The target is a trehalase family glycosidase from Gammaproteobacteria.

Target sequence: DGTLLNRYWDDRDTPRPESWVEDIATAKSNPNRPATEIYRDLRSAAASGWDFSSRWRDNPQQVNTLRTTSIVPVDLNSLMFKMEKILARASKAAGDNAIANQYETLANARQKGIEKYLWNDQQGWYADYDLKSHKVRNQLT

Starting binder sequence: GLKVLDNPPRYIDADSEEDIDSVFAQYAAHLGPHIELLASYLEKALESEEEPDEEAEDIERVVSALRGYLASRSQ

This is the structural model for those sequences.
Amino acid sequence: DGTLLNRYWDDRDTPRPESWVEDIATAKSNPNRPATEIYRDLRSAAASGWDFSSRWRDNPQQVNTLRTTSIVPVDLNSLMFKMEKILARASKAAGDNAIANQYETLANARQKGIEKYLWNDQQGWYADYDLKSHKVRNQLT
Amino acid sequence: GLKVLDNPPRYIDADSEEDIDSVFAQYAAHLGPHIELLASYLEKALESEEEPDEEAEDIERVVSALRGYLASRSQ
């Protein structure tokens, strides 16, 4: 249906220069995944500000299960919704109704996407969405 | 279906905390030609002093992130 939500994503798929040896070791410890995917997931987790939190891991005890780019984070999308609403209001107050309408439209579409994909109906709260399993995750965020 | 937008562009180095200025700095690269205009709209909103104190703090953080991004591009 064309719903758009954001994920943490780093364009680079190589080991981090500041943690080169460690990132290579992490990739080698999980040979079932391409190393470039693991490097990107590690970089994306660092860019998220959560670093290698259990939030991104299939196994909380093992960093090599980190799948940051396969997870749609509820907090990122909620903050982007807040940002879009702020921008719409400021643009409208400044008299720029065209830009205000653009951001109001984006905010409304994001709100609907958050409600559709990120609401954990069984637990009664919002949570991250797993792009591989197509299910909301059980972890609090 | 669900389509996923990648966020952030590489240049943004966020701290470990999740807050609006960190997320907005990561999003700023996707704002394209609107960045200076939006920063000016937010600054005008702050000057009007009609915003609640809590929202004004968020707006100040967003303006700082946008102005930082714009300054980094001048290099």

All structures and outcomes here are computed predictions, and none has been confirmed by experiment.

P8M+D15Q performs about the same in silico as the starting design, which remains the template, the design on which new replacements are made. Both positions lie in binder loops. The model cannot place either version reliably on the target, so there are no contacts to interpret.

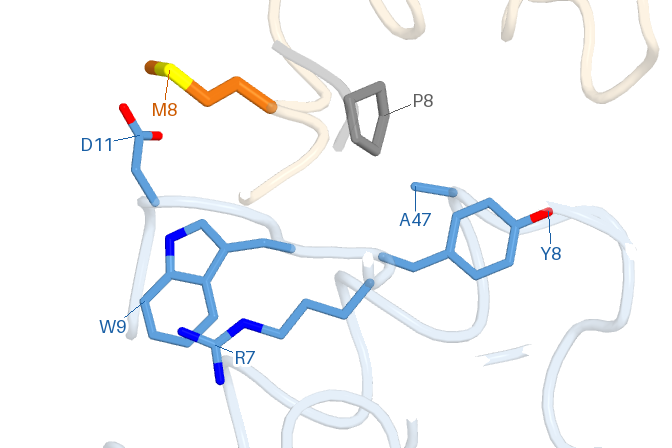
P8M, with the old side chain in gray, the new one in orange, and target R7, Y8, W9, D11 and A47 in blue. These views use one predicted model apiece and draw its polar contacts as dashes; a bond that most other predictions lack is treated as absent in the text.

G1E+K3D+E55K is predicted to weaken binding and is dropped. It adds acids to the binder's N-terminus and strand and reverses a charge in helix 3. The placement is still uncertain, leaving the loss unexplained.

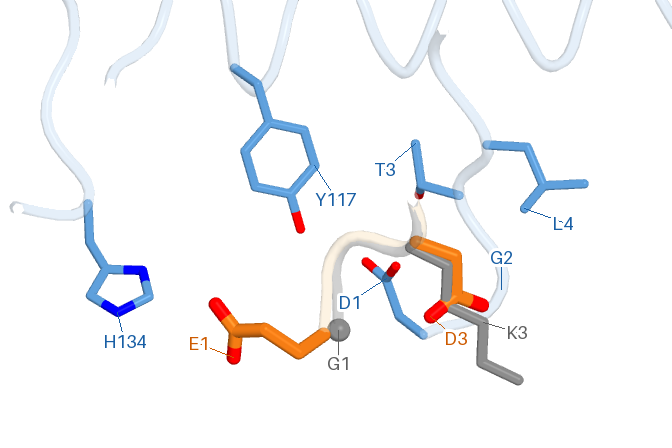
G1E+K3D with target D1, G2, T3, L4 and Y117.

H34D outperforms the template in silico and takes its place. With this single replacement in helix 2, the binder acquires a well-defined position on the target. The new aspartate only grazes target I99, so direct contact hardly explains the gain. Aspartate often stabilizes the start of a helix, and it may help by settling the binder's own fold.

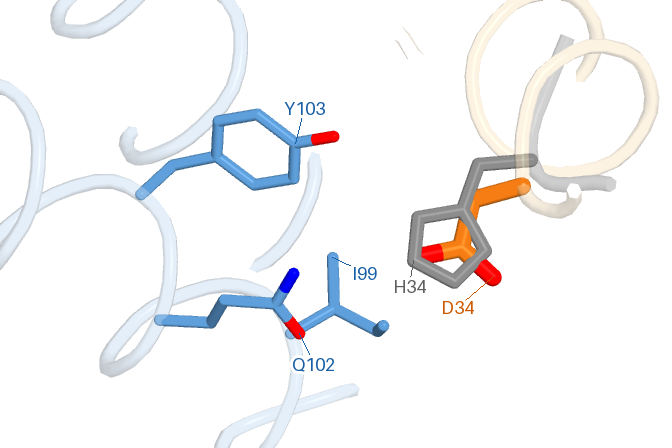
H34D with target I99, Q102 and Y103.

S22Y+Y41F is far less likely to bind, by the model. In the template, binder S22 in helix 1 hydrogen-bonds to the backbone of target A47. Binder Y41 in helix 2 lies against target A90, S91, A94 and D96 and hydrogen-bonds to that aspartate. The variant has no reliable placement. Phenylalanine lacks the hydroxyl, and tyrosine is much bulkier than serine, so either replacement could be responsible.

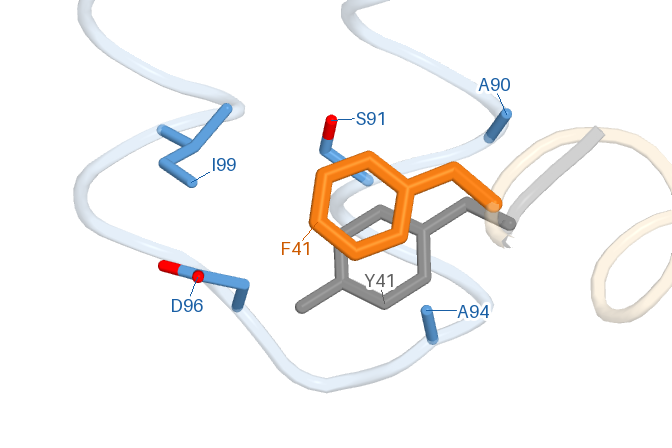
Y41F with target A90, S91, A94 and D96.

L5R+D6N+F24M is predicted to strengthen binding and becomes the template. Binder R5 keeps the leucine's contact with target L4 and its backbone pairing with target L5 and R7. Binder N6 trades a salt bridge to target R7 for a hydrogen bond and stays against target W9. In helix 1, M24 reaches target L79 as well as M83, while elsewhere binder K3 loses contact with target L4. A flexible methionine may fit the hydrophobic helix face better, though its share of the gain is not isolated.

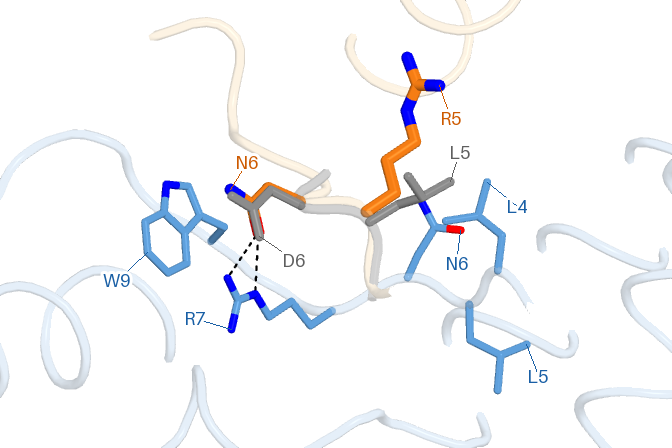
L5R+D6N with target L4, L5, N6, R7 and W9.

L2Y+V23P+M24E+L31F underperforms heavily in silico, and the model can no longer place it. The template's L2 nestles among target T3, L5, Y117 and Y129. Along binder helix 1, V23 brushes target L76 and L79, M24 covers target L79 and M83, and L31 meets target Y103. A proline within the helix and a charge against hydrophobic residues are both plausible causes, as is crowding by the new rings.

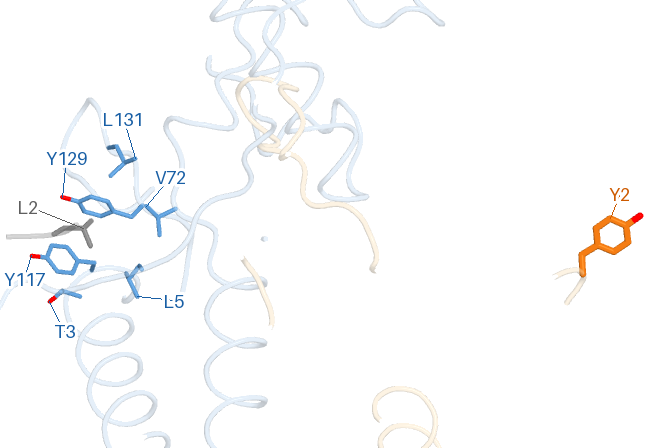
L2Y, laid onto the template's pose, with target T3, L5, Y117 and Y129.

With M24K+D34S+Y41K+L42F, predicted binding weakens sharply and the pose becomes uncertain. Lysines replace two binder side chains that cover largely nonpolar surface, M24 at target L79 and M83 and Y41 around target A90 and A94. Binder L42 sits against target L87 and A90, where a ring may not fit. The design also gives up the helpful D34.

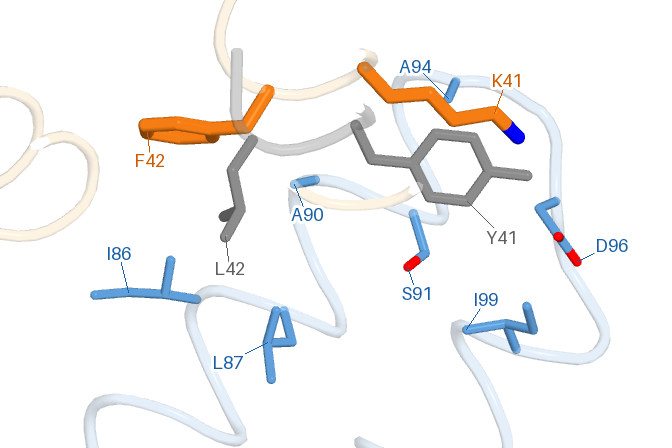
Y41K+L42F, laid onto the template's pose, with target L87, A90, A94 and D96.

L2V+D34V+D58Y is much less likely to bind, by the model, and has no settled position. The template's D58, in helix 3, rests against target K82 and I86 and forms a salt bridge with the lysine, which tyrosine cannot reproduce. Valine also shortens the reach of binder position 2 and removes the aspartate at 34, so the cause may be shared.

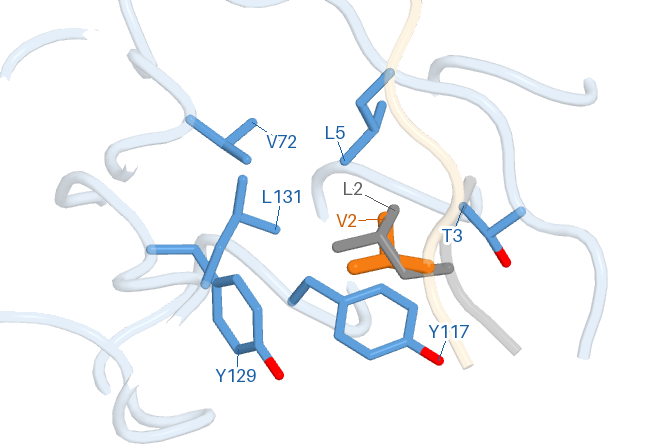
L2V with target T3, L5, Y117 and Y129.

N6D+N7A+L31F+D34N greatly underperforms the template in silico, again without a dependable pose. Binder N7 had touched target N6 and L76 while pairing with the backbone of target R7, and alanine offers less side chain for packing. Aspartate at binder position 6 was compatible with a defined pose earlier, which points suspicion toward the other three replacements.

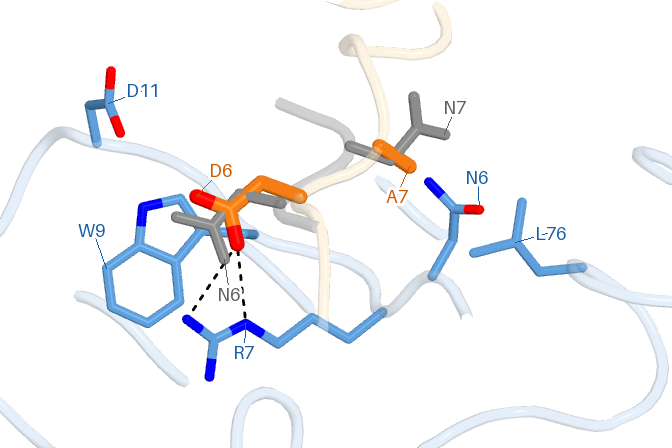
N6D+N7A with target N6, R7, W9 and L76.

L2F+L31D+D58N is predicted to weaken binding, and the binder shifts. Its F2 adds contacts with target V72 and L131, but D31 loses the leucine's contact with target Y103. Binder N58 gives up the salt bridge to target K82 and lies by target I99 instead. Binder L38 and Y41 also lose some packing, although M24 gains some. The losses along the helices may outweigh whatever the larger ring offers.

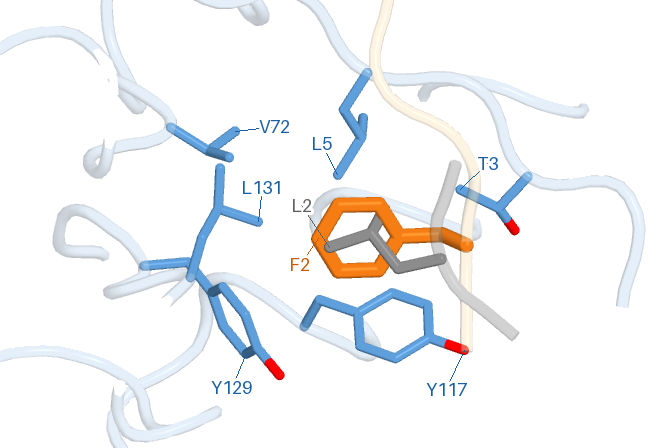
L2F with target L5, V72, Y117, Y129 and L131.

K3R+Y11L+L37H underperforms in silico. Binder position 3 keeps its backbone hydrogen bonds to target T3 and L5. The light contacts of binder Y11 with target R12, and of binder L37 with target D96 and I99, disappear. Binder L38 and Y41 also stop packing against target Y103 and D96, respectively, which suggests that helix 2 sits less snugly.

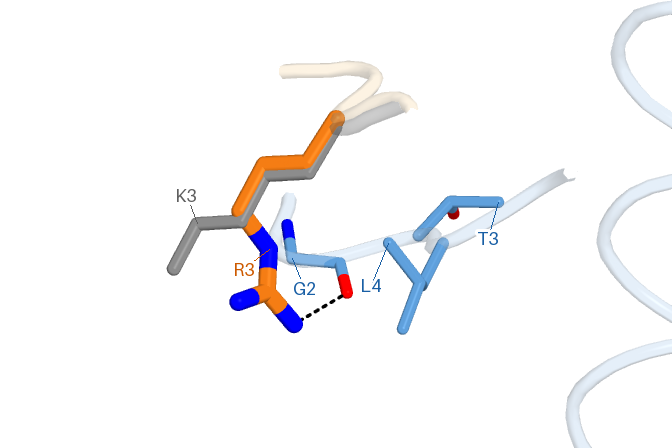
K3R with target G2, T3 and L4.

R5Q+Y27I+D34G+D58H makes binding far less likely, by the model, which finds no reliable placement. In the template, binder Y27 lies across target M80 and M83 and hydrogen-bonds to target E84, a bond isoleucine cannot make. The binder also loses D34 and the salt-bridging D58. R5Q may matter less, since that position pairs through its backbone and has already accepted both leucine and arginine.

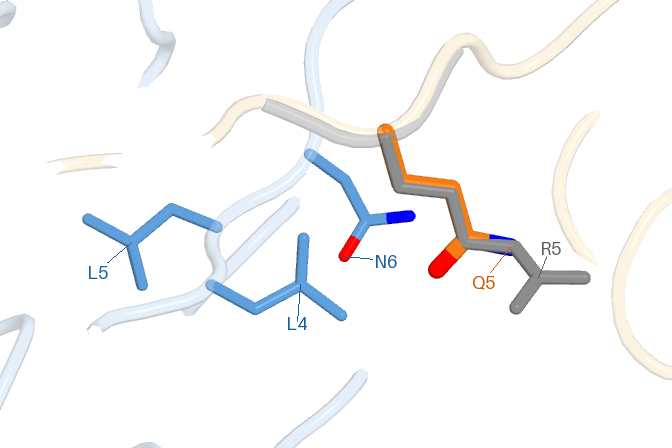
R5Q with target L4, L5 and N6.

Y27D+L31E leaves predicted binding about level, and the template stays. In a shifted pose, binder D27 keeps contact with target M80 and hydrogen-bonds to target N6 in place of E84. Binder E31 leaves target Y103 and skims target L106. New contacts from binder M24, A28 and P33 to target L76, Y103 and I99, respectively, may compensate. Neither Y27 nor L31 therefore appears indispensable to the binder.

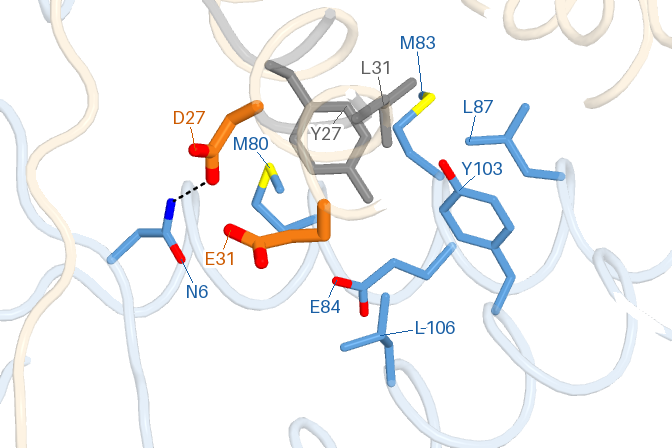
Y27D+L31E with target N6, M80, M83, E84, Y103 and L106.

L2W+R5E+Y27R is predicted to weaken binding severely, and no clear pose remains. Tryptophan may be too large for the site binder L2 occupies beside target Y117 and Y129. Arginine at binder position 27 replaces a ring on target M80 and M83 with a long, charged chain, while R5E reverses a charge beside target L4. Their effects cannot be separated.

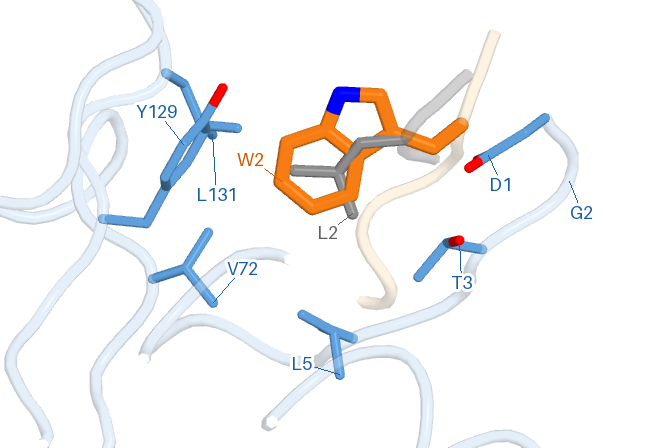
L2W with target T3, L5, V72, Y129 and L131.

K3Q+A45L outperforms the template in silico, and both replacements carry forward. Binder Q3 preserves the backbone pairing with target T3 and L5. In helix 2, where alanine only just reached target A90, L45 packs against both target R89 and A90. This fuller coverage is the likelier source of the gain, which comes despite binder L2 losing a backbone hydrogen bond to target Y117.

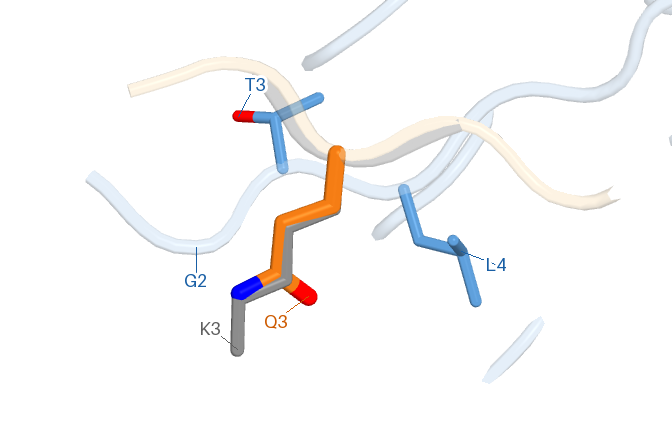
K3Q with target G2, T3 and L4.

Q3L+V23L+L42M is less likely to bind, by the model. Binder L3 adds packing against target G2 and L4, M42 adds target I86, and L23 exchanges target L76 for Y8. However, binder Y27 loses both its hydrogen bond and its packing with target E84. Extra bulk at binder positions 23 and 42 may disturb the fit of the helices even as it creates contacts.

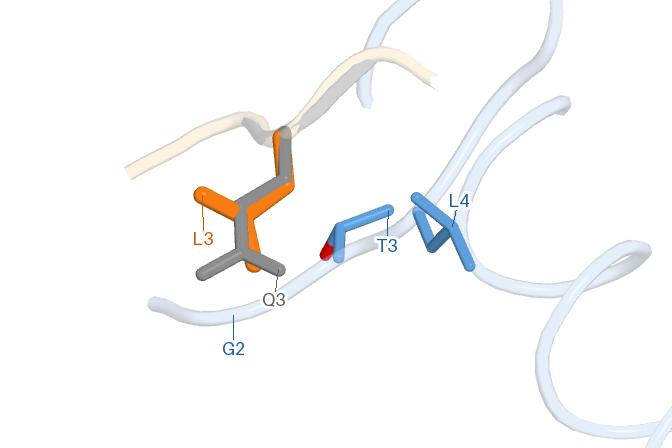
Q3L with target G2, T3 and L4.

N7L+S22R+A25S is predicted to strengthen binding and is adopted as the template. Binder L7 keeps the backbone bonds to target R7 and W9 and the contact with target L76, while leaving target N6 for Y8. Where serine only brushed target A47, binder R22 hydrogen-bonds to target Y8 and the backbone of target S48. Binder position 25 makes no lasting contact in either version, so the gain plausibly comes from the two residues that now engage target Y8.

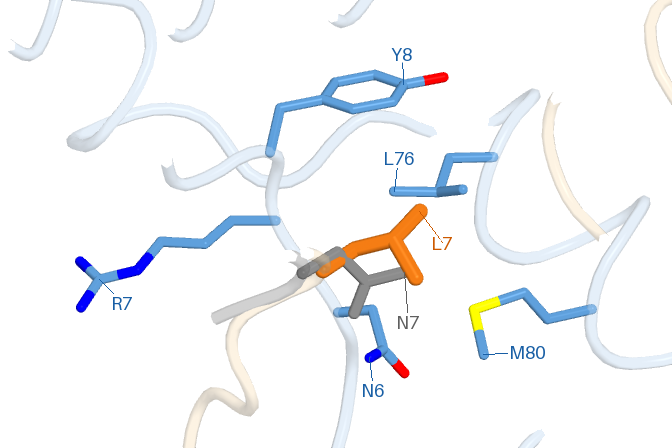
N7L with target N6, R7, Y8 and L76.

R22Y+L42S+D53E underperforms in silico. Binder Y22 touches target Y8 but makes none of the arginine's hydrogen bonds, and S42 scarcely reaches target L87 and A90. In a binder loop, E53 loses the aspartate's salt bridge to target R89 despite carrying the same charge. Binder Q26 also loses its bond to the backbone of target A47, making lost polar contacts a reasonable explanation.

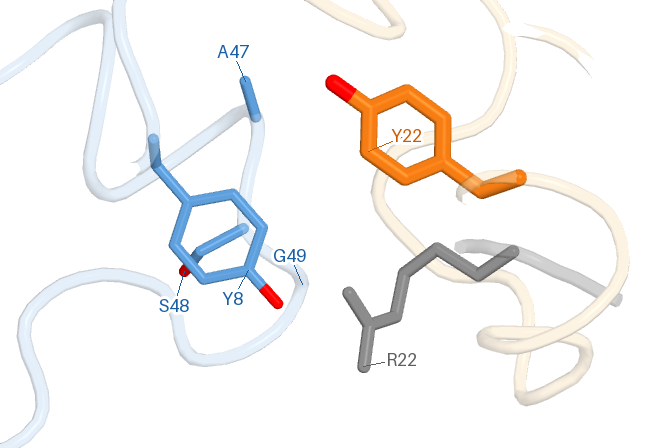
R22Y with target Y8, A47, S48 and G49.

I20E+H30L+L42A+E49L is far more likely to bind, by the model, and becomes the template. Binder position 20 moves from target M83 to L79, L49 gains a glancing contact with target R89, and position 30 stays off the target. Binder A42 retains only a light touch on target A90. Elsewhere, binder R22 gains packing with target G49 and binder Y27 with target E84, although binder D19 approaches the like charge of target D75. These modest changes do not explain so large a gain. A small residue at binder position 42 might let the helices settle, but the design with serine there underperformed, so size alone is not a sufficient account.

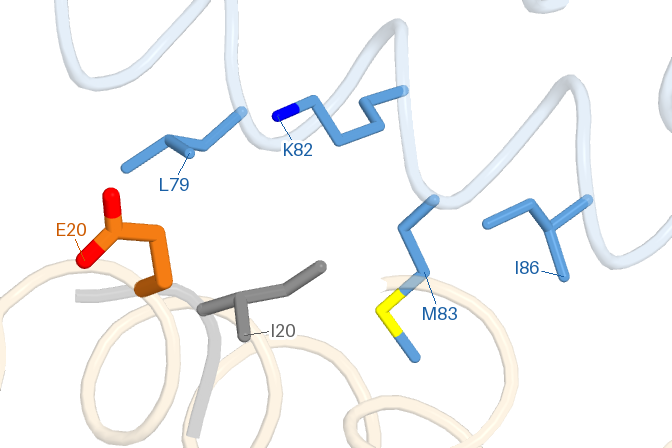
I20E with target L79, K82, M83 and I86.

This design is the best overall and far outperforms the start in silico. It carries K3Q+L5R+D6N+N7L+I20E+S22R+F24M+A25S+H30L+H34D+L42A+A45L+E49L.

Final binder sequence: GLQVRNLPPRYIDADSEEDEDRVMSQYAALLGPDIELLASYAEKLLESLEEPDEEAEDIERVVSALRGYLASRSQ

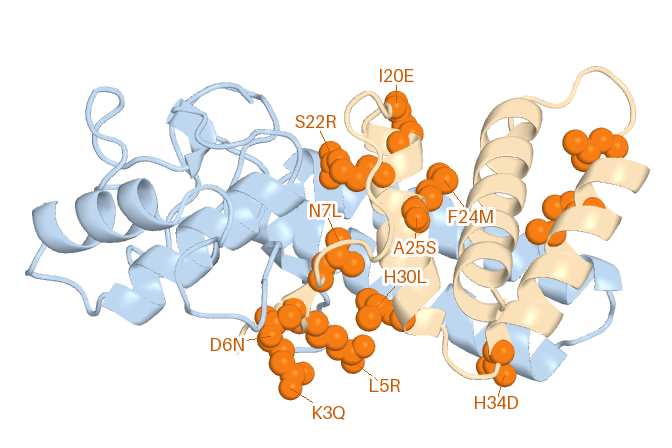
The final complex, with the target in pale blue, the binder in pale orange and side chains that differ from the start as orange spheres.

The predictions favor a binder that pairs a strand with the target's N-terminal strand and covers the target helix running from L76 to A94. Binder positions 5 and 7 supply backbone hydrogen bonds, with leucine at 7 also meeting target Y8 and L76. Leucine suits binder position 2, beside target Y117 and Y129. Along the helices, the favored binder side chains are medium-sized and hydrophobic: V23 and M24 against target L76, L79 and M83, L31 and L38 against target L87 and Y103, L45 against target R89 and A90, and I59 and V62 against target I86.

Around that core, the model favors specific polar partners: binder R22 for target Y8 and S48, tyrosines at 27 and 41 for target E84 and D96, and acids at 53, 55 and 58 for target R89 and K82. Binder D34 is worth keeping despite its slight contact, since it is the only replacement whose predicted benefit is isolated.

The cautions are less certain because they come from combined replacements. The predictions argue against proline at binder position 23, charge at 24, aromatic rings at 2, 22, 31 or 42, and removal of Y41 or D58. They also give little reason to add hydrophobic bulk where it costs an existing hydrogen bond or salt bridge.